Client: I have two sequences to work from. The target is the addiction module toxin RelE from the Patescibacteria group: MYHKHYTKRFQKSFKKVIRSGKIKREEVEFVINILASGDKLAPNYQDHPLHGRFDGFRECHVKGDLLLMYYIKNQELVLVLFDIGTHSELF
The starting binder is a nanobody: QVQLVESGGRLVQTGGSLRLSCAASGDTSSIYIVGWFRQAPGKEREFVAAIYFESGSTYYADSVAGRFTISRDNAKNTVALQMNSLKPEDTAIYYCAAQLKTLRNYGFDYWGQGTQVTVSS

Computed backbone of the complex, before any changes:
């Protein structure tokens, strides 16, 4: 079980994504709720670790080309929601 | 405080159908989301389906999309999972879980004890 921490970066990107109409707030919240429970996302979300300059981060595919980028502070039991967007927007 | 009790799990043949039920009691007016999860032996628990109580929106894992249907009966405070075209890969303990409106900063906080579904060839 993890407490959700929404970074300022995530909040700005999230507003933009929702305003674009690409995805409903509930669709993003649902993925975040699964992660916060500590449960495994279904394979269709393609949840996996990142490497290189984002070593320690993970990403998953919320819907279509929309990615959620996050990491976990295991000692503090915090899920850090870092950013959301398309691959070109995040990388 | 919410209590969840699953029922309906049993042995069924491949291609068969089964309906699971999740009965909620306690402070049920505070429920925000109910989900179904499953855990096969030796595997991590995984998401199956969920329903948002306010909007009625439903969500499914790809592995069950088109075969499983989640629904709720407001009058009885129950959530059902209709499972059609069952496969041996669907064999698992099925859990229902809830998130309350007051605990939105966390994931699913309330869990049932589980019901066993076994799909034979």
Where on the target does it sit?

Consultant: Mostly on a helical face, with Glu26, Glu27, Glu29, Phe30, Asn33, Ile34, Ala36, Ser37 and Asn44, flanked by Met1, Tyr2, His3, Lys4, Asp39 and Lys40. The binder's framework contributes Phe37 and Phe47, which pack on Ile34, and Arg45, which forms a salt bridge with Asp39. CDR2 works around Glu26 and Phe30, while CDR3 runs past His3, Lys4, Asn33 and Ser37. Residues are counted straight along each chain, not by an antibody scheme. The structures and the effects on binding discussed here are all computed; none is measured.

Client: The first design is Y52F+G107N, one edit in CDR2 and one in CDR3. Would it bind the target better or worse than the parent sequence?

Consultant: Worse, by prediction, so the parent sequence stays. Binder Tyr52 packs on Glu26 and hydrogen-bonds to the backbone of Glu26 and Phe30. Gly107 makes only light contact near Tyr2, Asn33 and Ser37. With both edits, neither residue is placed reliably. Phenylalanine keeps the ring but has no hydroxyl for those hydrogen bonds, a likely part of the cost, though G107N may share the blame.

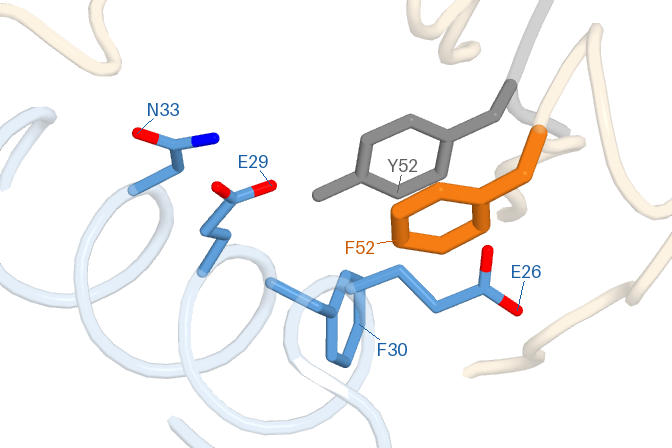
Close-up of Y52F, with the old side chain in gray, the new one in orange and target residues Glu26, Glu29, Phe30 and Asn33 in blue. Dashes in these pictures mark polar contacts in a single prediction; a bond that most other predictions lack is treated as absent in the text.

Client: Next, I33L+V34T+R104L: two neighbours in CDR1 and one residue in CDR3. Tell me plainly whether this helps or harms the binder's binding.

Consultant: It helps, according to the model, and all three edits carry forward. Ile33 only grazes target Asn33, whereas Leu33 packs on it. Position 34 has no steady target contact before or after. Residue 104 keeps its backbone hydrogen bond to Lys4 with either side chain, and binder Tyr106 gains packing on Tyr2. Removing arginine's positive charge beside Lys4 may also help, but the three edits can't be separated.

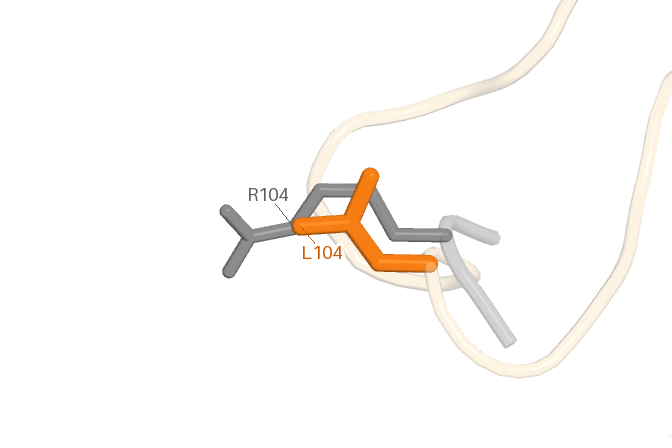
Close-up of R104L, where no target residue is close enough to be drawn.

Client: L33F+Y52F+L104F puts phenylalanine at one position in each CDR. Gain, loss or no change?

Consultant: A large predicted loss; the parent sequence is unchanged. Before the edits, Leu33 packs on Asn33, Tyr52 holds Glu26 and Phe30, and the backbone of Leu104 hydrogen-bonds to Lys4. Afterwards, the model can't settle any of the three. Y52F again removes a hydroxyl that hydrogen-bonds, and it again appears in a losing design, but the two bulkier rings could be equally responsible.

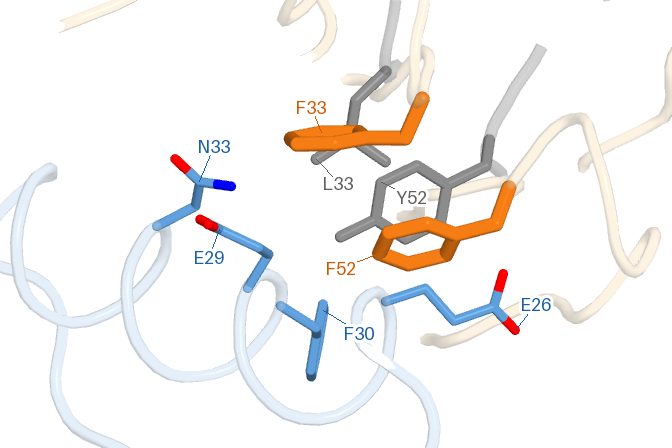
Close-up of Y52F and L33F, with target residues Glu26, Glu29, Phe30 and Asn33.

Client: Y32H+L103D changes the tyrosine in CDR1 that hydrogen-bonds to Glu29, and a CDR3 leucine with no steady target contact. Does it reduce the binder's affinity for the target?

Consultant: No, the prediction is that it raises it, and by a wide margin. Both edits join the parent sequence. The local contacts don't explain this: His32 loses the hydrogen bond to Glu29, and Asp103 touches the target no more steadily than Leu103 does. The one listed gain is elsewhere, where framework Asp62 packs on Asn44. The benefit belongs to the pair, and its cause remains open.

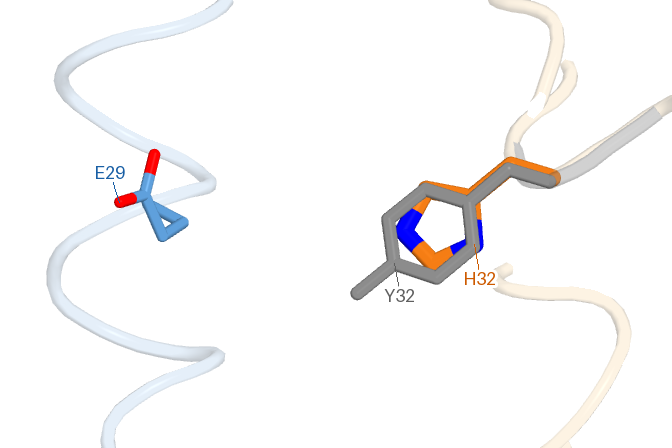
Close-up of Y32H, with target residue Glu29.

Client: Y59K+N105L edits CDR2 and CDR3. Explain whether it gains or loses affinity for the target compared with the parent sequence.

Consultant: It is predicted to lose a great deal of affinity, so neither edit is kept. Tyr59 hydrogen-bonds to Glu26 and packs on Phe30. Asn105 packs on His3 and pairs backbone to backbone with Lys4. The variant has no dependable placement for either new residue. Lysine could attract Glu26 by charge, but it has no aromatic ring to set against Phe30, which may matter more.

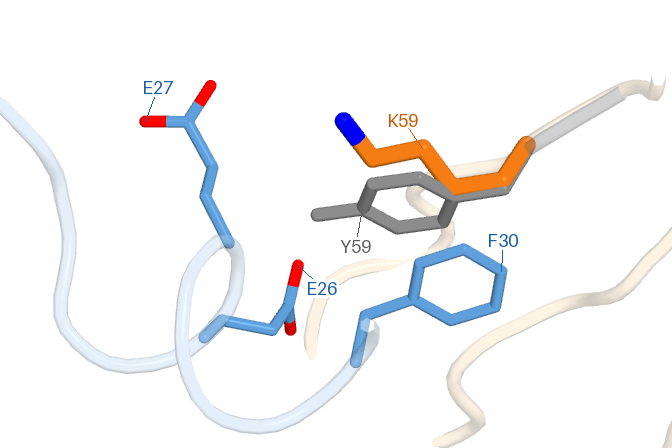
Close-up of Y59K laid onto the earlier design's pose, with target residues Glu26, Glu27 and Phe30.

Client: Y106E+G107L changes two adjacent CDR3 residues. What's the binding verdict?

Consultant: Strongly unfavorable: much weaker binding is expected, and the parent sequence stands. Tyr106 packs on Met1, Tyr2 and His3, and Gly107 lies lightly against Lys4, Asn33, Ala36 and Ser37. Both contacts become uncertain. Glutamate replaces a broad ring with a smaller charged group, a plausible reason for losing the packing, while leucine adds bulk next door.

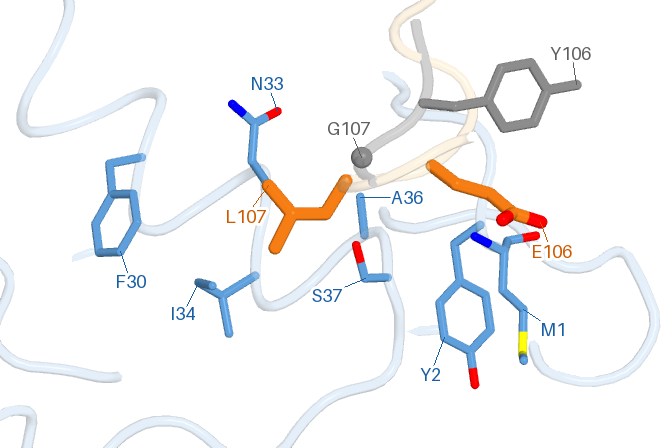
Close-up of Y106E and G107L laid onto the earlier design's pose, with target residues including Met1, Tyr2, Asn33 and Ser37.

Client: Y59R+Q99L returns to CDR2 position 59 and adds a CDR3 edit. Would it bind better or worse than the parent sequence?

Consultant: Far worse, the model predicts, and nothing carries over. Tyr59 brings its hydrogen bond to Glu26 and its packing on Phe30, and Gln99 hydrogen-bonds to Asn33. Neither interaction can be relied on in the variant. Leucine has no polar group to hydrogen-bond with Asn33, which probably hurts, but arginine at 59 is an equal suspect.

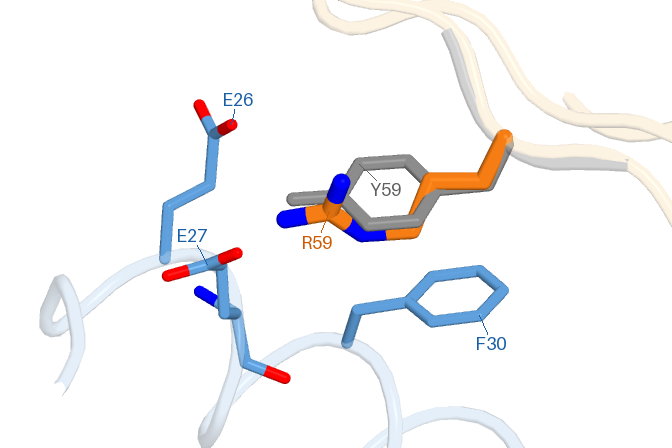
Close-up of Y59R laid onto the earlier design's pose, with target residues Glu26, Glu27 and Phe30.

Client: T34V+L104R restores the starting residues at two positions. Tell me plainly whether it helps or harms the binder's binding.

Consultant: It harms it, and severely, in the prediction; Thr34 and Leu104 stay. Thr34 has no steady target contact, while Leu104 hydrogen-bonds to Lys4 through its backbone. The variant's pose is not trustworthy at either position. Arginine brings a positive charge back toward Lys4, so repulsion is a reasonable guess, although T34V is changed too.

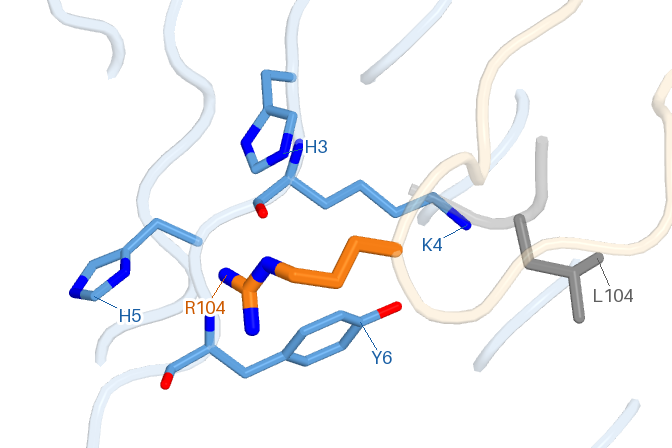
Close-up of L104R laid onto the earlier design's pose, with target residues His3, Lys4, His5 and Tyr6.

Client: Y52S+G107K: gain, loss or no change?

Consultant: Loss, and a large one by prediction, so the parent sequence holds. Tyr52 now packs on Glu26 and Phe30 and hydrogen-bonds to Asn33 and to the backbone of Phe30. Serine keeps a hydroxyl but is much smaller and has no ring, so it probably can't cover the same surface. Gly107, which only skims the target, becomes a long charged lysine. The model places neither replacement with confidence.

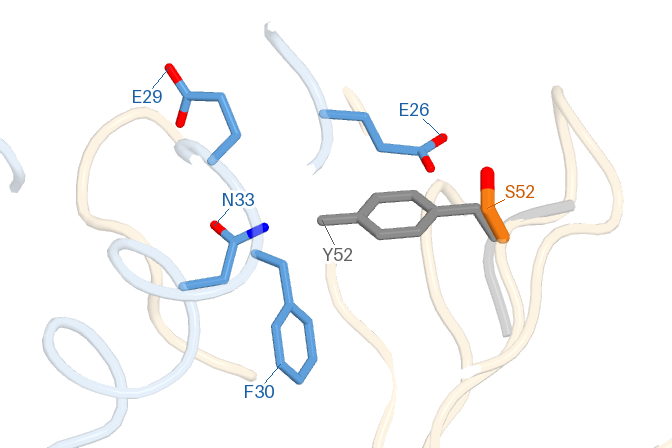
Close-up of Y52S laid onto the earlier design's pose, with target residues Glu26, Glu29, Phe30 and Asn33.

Client: Does L33W+Y106Q, one edit in CDR1 and one in CDR3, reduce the binder's affinity for the target?

Consultant: Yes, it is predicted to reduce it sharply, and both edits are dropped. Leu33 packs on Asn33, and Tyr106 packs on Met1, Tyr2 and His3. After the change, neither contact has a firm model behind it. Glutamine is polar but has no ring to pack with, a likely weakness, and tryptophan is much bulkier than leucine. The design doesn't show which matters more.

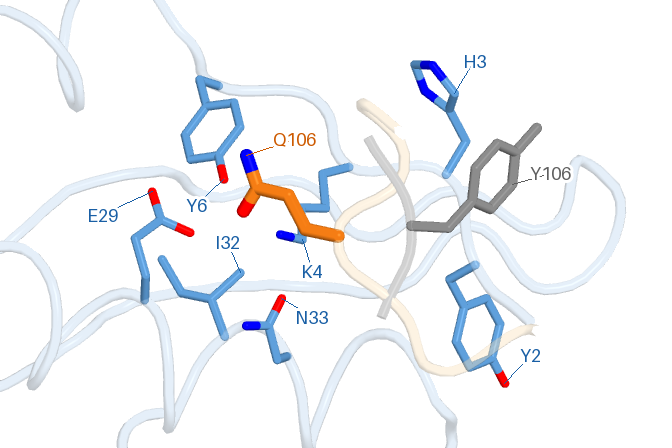
Close-up of Y106Q laid onto the earlier design's pose, with target residues including Tyr2, His3, Lys4 and Asn33.

Client: S57A+G107L pairs a CDR2 edit with leucine at 107. Explain whether it gains or loses affinity compared with the parent sequence.

Consultant: It loses affinity, heavily, in the model's estimate, and the parent sequence is kept. Ser57 hydrogen-bonds to Glu26, and Gly107 rests lightly near Asn33, Ala36 and Ser37. Alanine has no hydroxyl, so the bond to Glu26 can't form through that side chain. That may contribute, but leucine's added bulk at 107 could too, and the variant isn't confidently positioned.

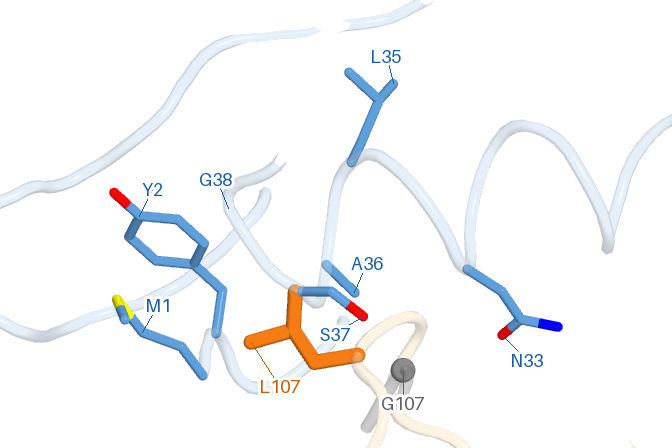
Close-up of G107L laid onto the earlier design's pose, with target residues including Met1, Tyr2, Asn33 and Ser37.

Client: What's the binding verdict on L33Y+F108Y, which puts tyrosine in CDR1 and CDR3?

Consultant: Unfavorable, with much weaker binding predicted; Leu33 and Phe108 remain. Leu33 packs on Asn33, and Phe108 hydrogen-bonds to Ser37 through its backbone. Neither tyrosine settles into a reliable position. Tyrosine is larger than leucine, so crowding near Asn33 is possible. F108Y merely adds a hydroxyl, but its share can't be judged here.

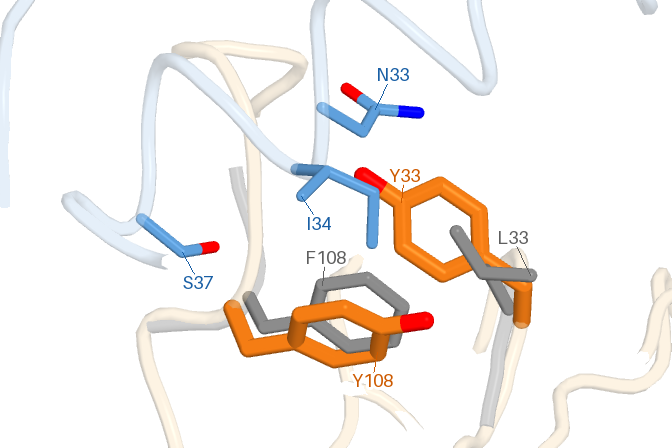
Close-up of F108Y and L33Y laid onto the earlier design's pose, with target residues Asn33, Ile34 and Ser37.

Client: Q99R+N105A makes two CDR3 edits. Would it bind the target better or worse than the parent sequence?

Consultant: Much worse, as predicted, so Gln99 and Asn105 are retained. Gln99 hydrogen-bonds to Asn33, while Asn105 packs on His3 and pairs with Lys4 backbone to backbone. Neither replacement has a credible pose. Alanine offers less surface to His3, and arginine is longer and charged where glutamine is neutral; either could be the problem.

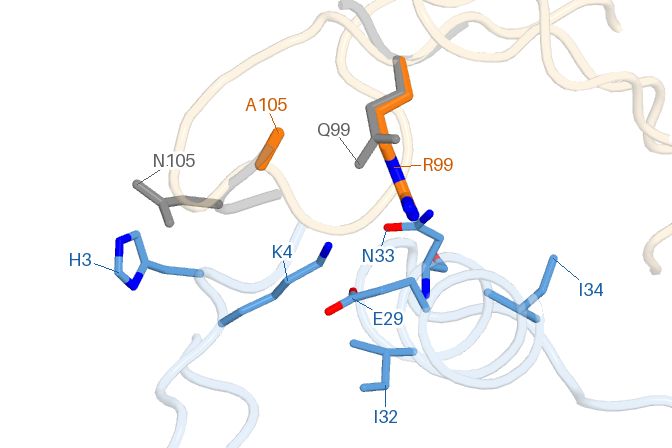
Close-up of N105A and Q99R laid onto the earlier design's pose, with target residues including His3, Lys4, Glu29 and Asn33.

Client: T28V+T58L+D109L edits one residue in each CDR, all with little or no target contact. Tell me plainly whether it helps or harms binding.

Consultant: It harms it, and the predicted drop is large; none of the three is adopted. Positions 28 and 58 lack steady target contact before and after, and Asp109 gives up only a faint touch on Met1. The visible losses are elsewhere: Leu33 no longer packs on Asn33, and Tyr52 loses its hydrogen bond to the backbone of Phe30. The contacts don't show which edit causes this.

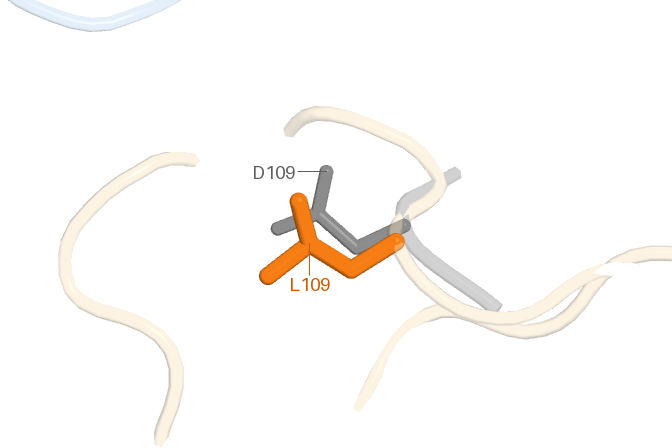
Close-up of D109L with the old binder laid onto the new pose, where no target residue is close enough to be drawn.

Client: Y106N+G107R edits the adjacent CDR3 pair again. Gain, loss or no change?

Consultant: Loss, again large in the prediction, and the parent sequence is unaltered. Tyr106 supplies packing on Met1, Tyr2 and His3, and Gly107 stays close to Lys4 and Asn33 with little contact. The model has no secure position for Asn106 or Arg107. Asparagine is small and has no ring, so lost packing is a fair inference, with arginine's size and charge as a second candidate.

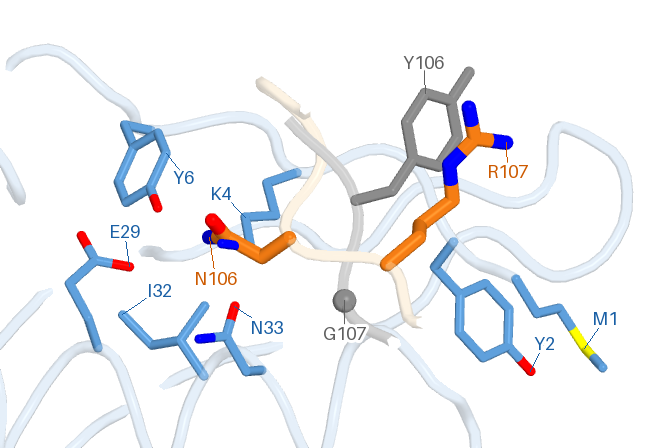
Close-up of Y106N and G107R laid onto the earlier design's pose, with target residues including Met1, Tyr2, Lys4 and Asn33.

Client: Does Y52K+S57H, both in CDR2, reduce the binder's affinity for the target?

Consultant: Yes, substantially, on the prediction, and both original residues stay. Tyr52 packs on Glu26 and Phe30 and hydrogen-bonds to Asn33 and the backbone of Phe30; Ser57 hydrogen-bonds to Glu26. Confidence in both placements disappears. Lysine's charge could suit Glu26, but it can't replace the aromatic surface against Phe30, which may be the greater loss. S57H could also contribute.

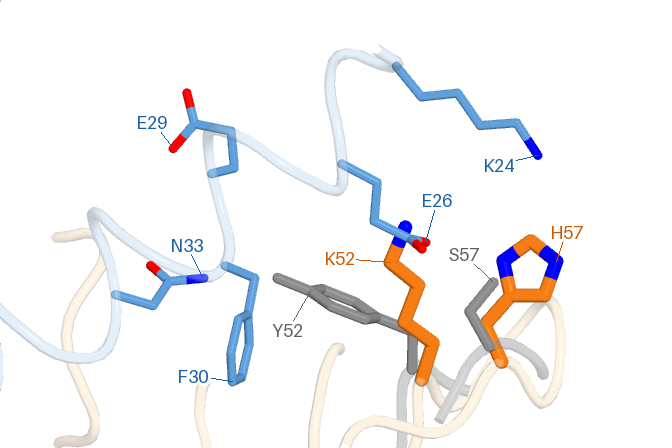
Close-up of Y52K and S57H laid onto the earlier design's pose, with target residues including Glu26, Glu29, Phe30 and Asn33.

Client: T28V+S29D edits two CDR1 neighbours with no steady target contact. Explain whether it gains or loses affinity compared with the parent sequence.

Consultant: It gains affinity, by a plain margin in the prediction, and both edits are carried forward. Neither Val28 nor Asp29 makes a steady contact with the target, so the contacts don't explain the gain. T28V also occurs in the losing T28V+T58L+D109L design, which shows that valine here is at least compatible with a better result in other company.

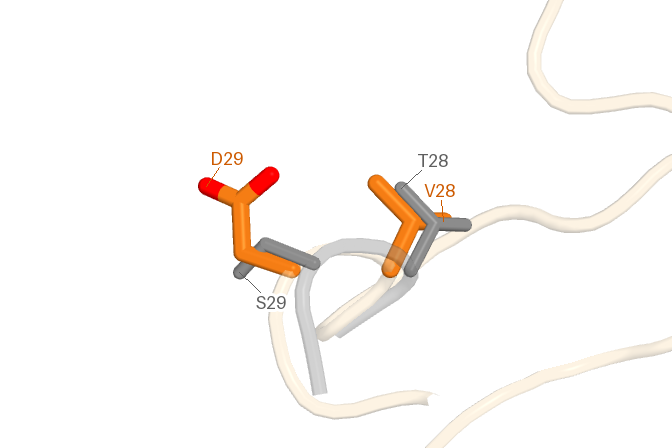
Close-up of T28V and S29D, where no target residue is close enough to be drawn.

Client: Which design is the overall best, then?

Consultant: This last one, which is predicted to bind far better than the starting binder. It combines T28V, S29D, Y32H, I33L, V34T, L103D and R104L: QVQLVESGGRLVQTGGSLRLSCAASGDVDSIHLTGWFRQAPGKEREFVAAIYFESGSTYYADSVAGRFTISRDNAKNTVALQMNSLKPEDTAIYYCAAQLKTDLNYGFDYWGQGTQVTVSS

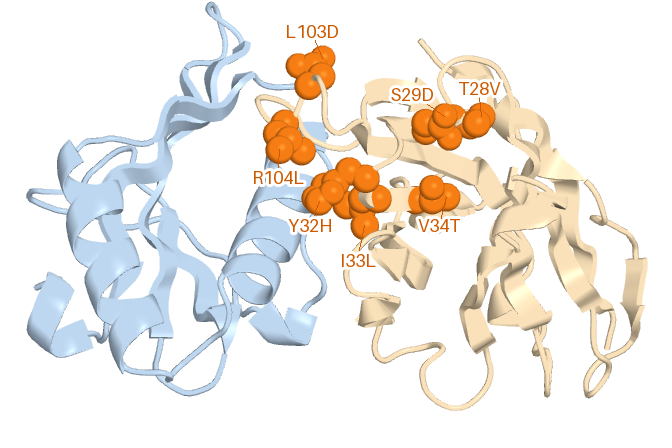
The whole final complex, with the target in pale blue, the binder in pale orange and the side chains that differ from the start as orange spheres.

Client: What does this target want from a binder?

Consultant: The predictions favor aromatic residues that can also hydrogen-bond around Glu26 and Phe30. Tyr52 and Tyr59 fill that role, and every replacement tried there sits in a losing design: phenylalanine, serine or lysine at 52, lysine or arginine at 59. Ser55 and Ser57 add hydrogen bonds to Glu26. Framework Phe37, Phe47 and Arg45 serve Ile34, Phe30 and Asp39, though no edit tests them.

Client: And around CDR1 and CDR3?

Consultant: They favor a medium-sized, greasy Leu33 against Asn33; phenylalanine, tryptophan and tyrosine all appear in losing designs. Gln99 suits Asn33 as a neutral polar partner. At 104, leucine looks preferable to arginine near Lys4. Asn105 and Tyr106 cover His3 and Tyr2, and swapping Tyr106 for glutamate, glutamine or asparagine never pays. Gly107 is best left small, since asparagine, leucine, lysine and arginine all coincide with losses.

Client: How firmly should I hold those lessons?

Consultant: Loosely at the level of single residues, because every design combines edits and none is isolated. The safest reading is to keep the contacting tyrosines and Gly107, avoid bulk at 33 and avoid positive charge at 104. Positions without direct contact still matter: Y32H+L103D and T28V+S29D both improve the prediction for reasons the contacts don't reveal.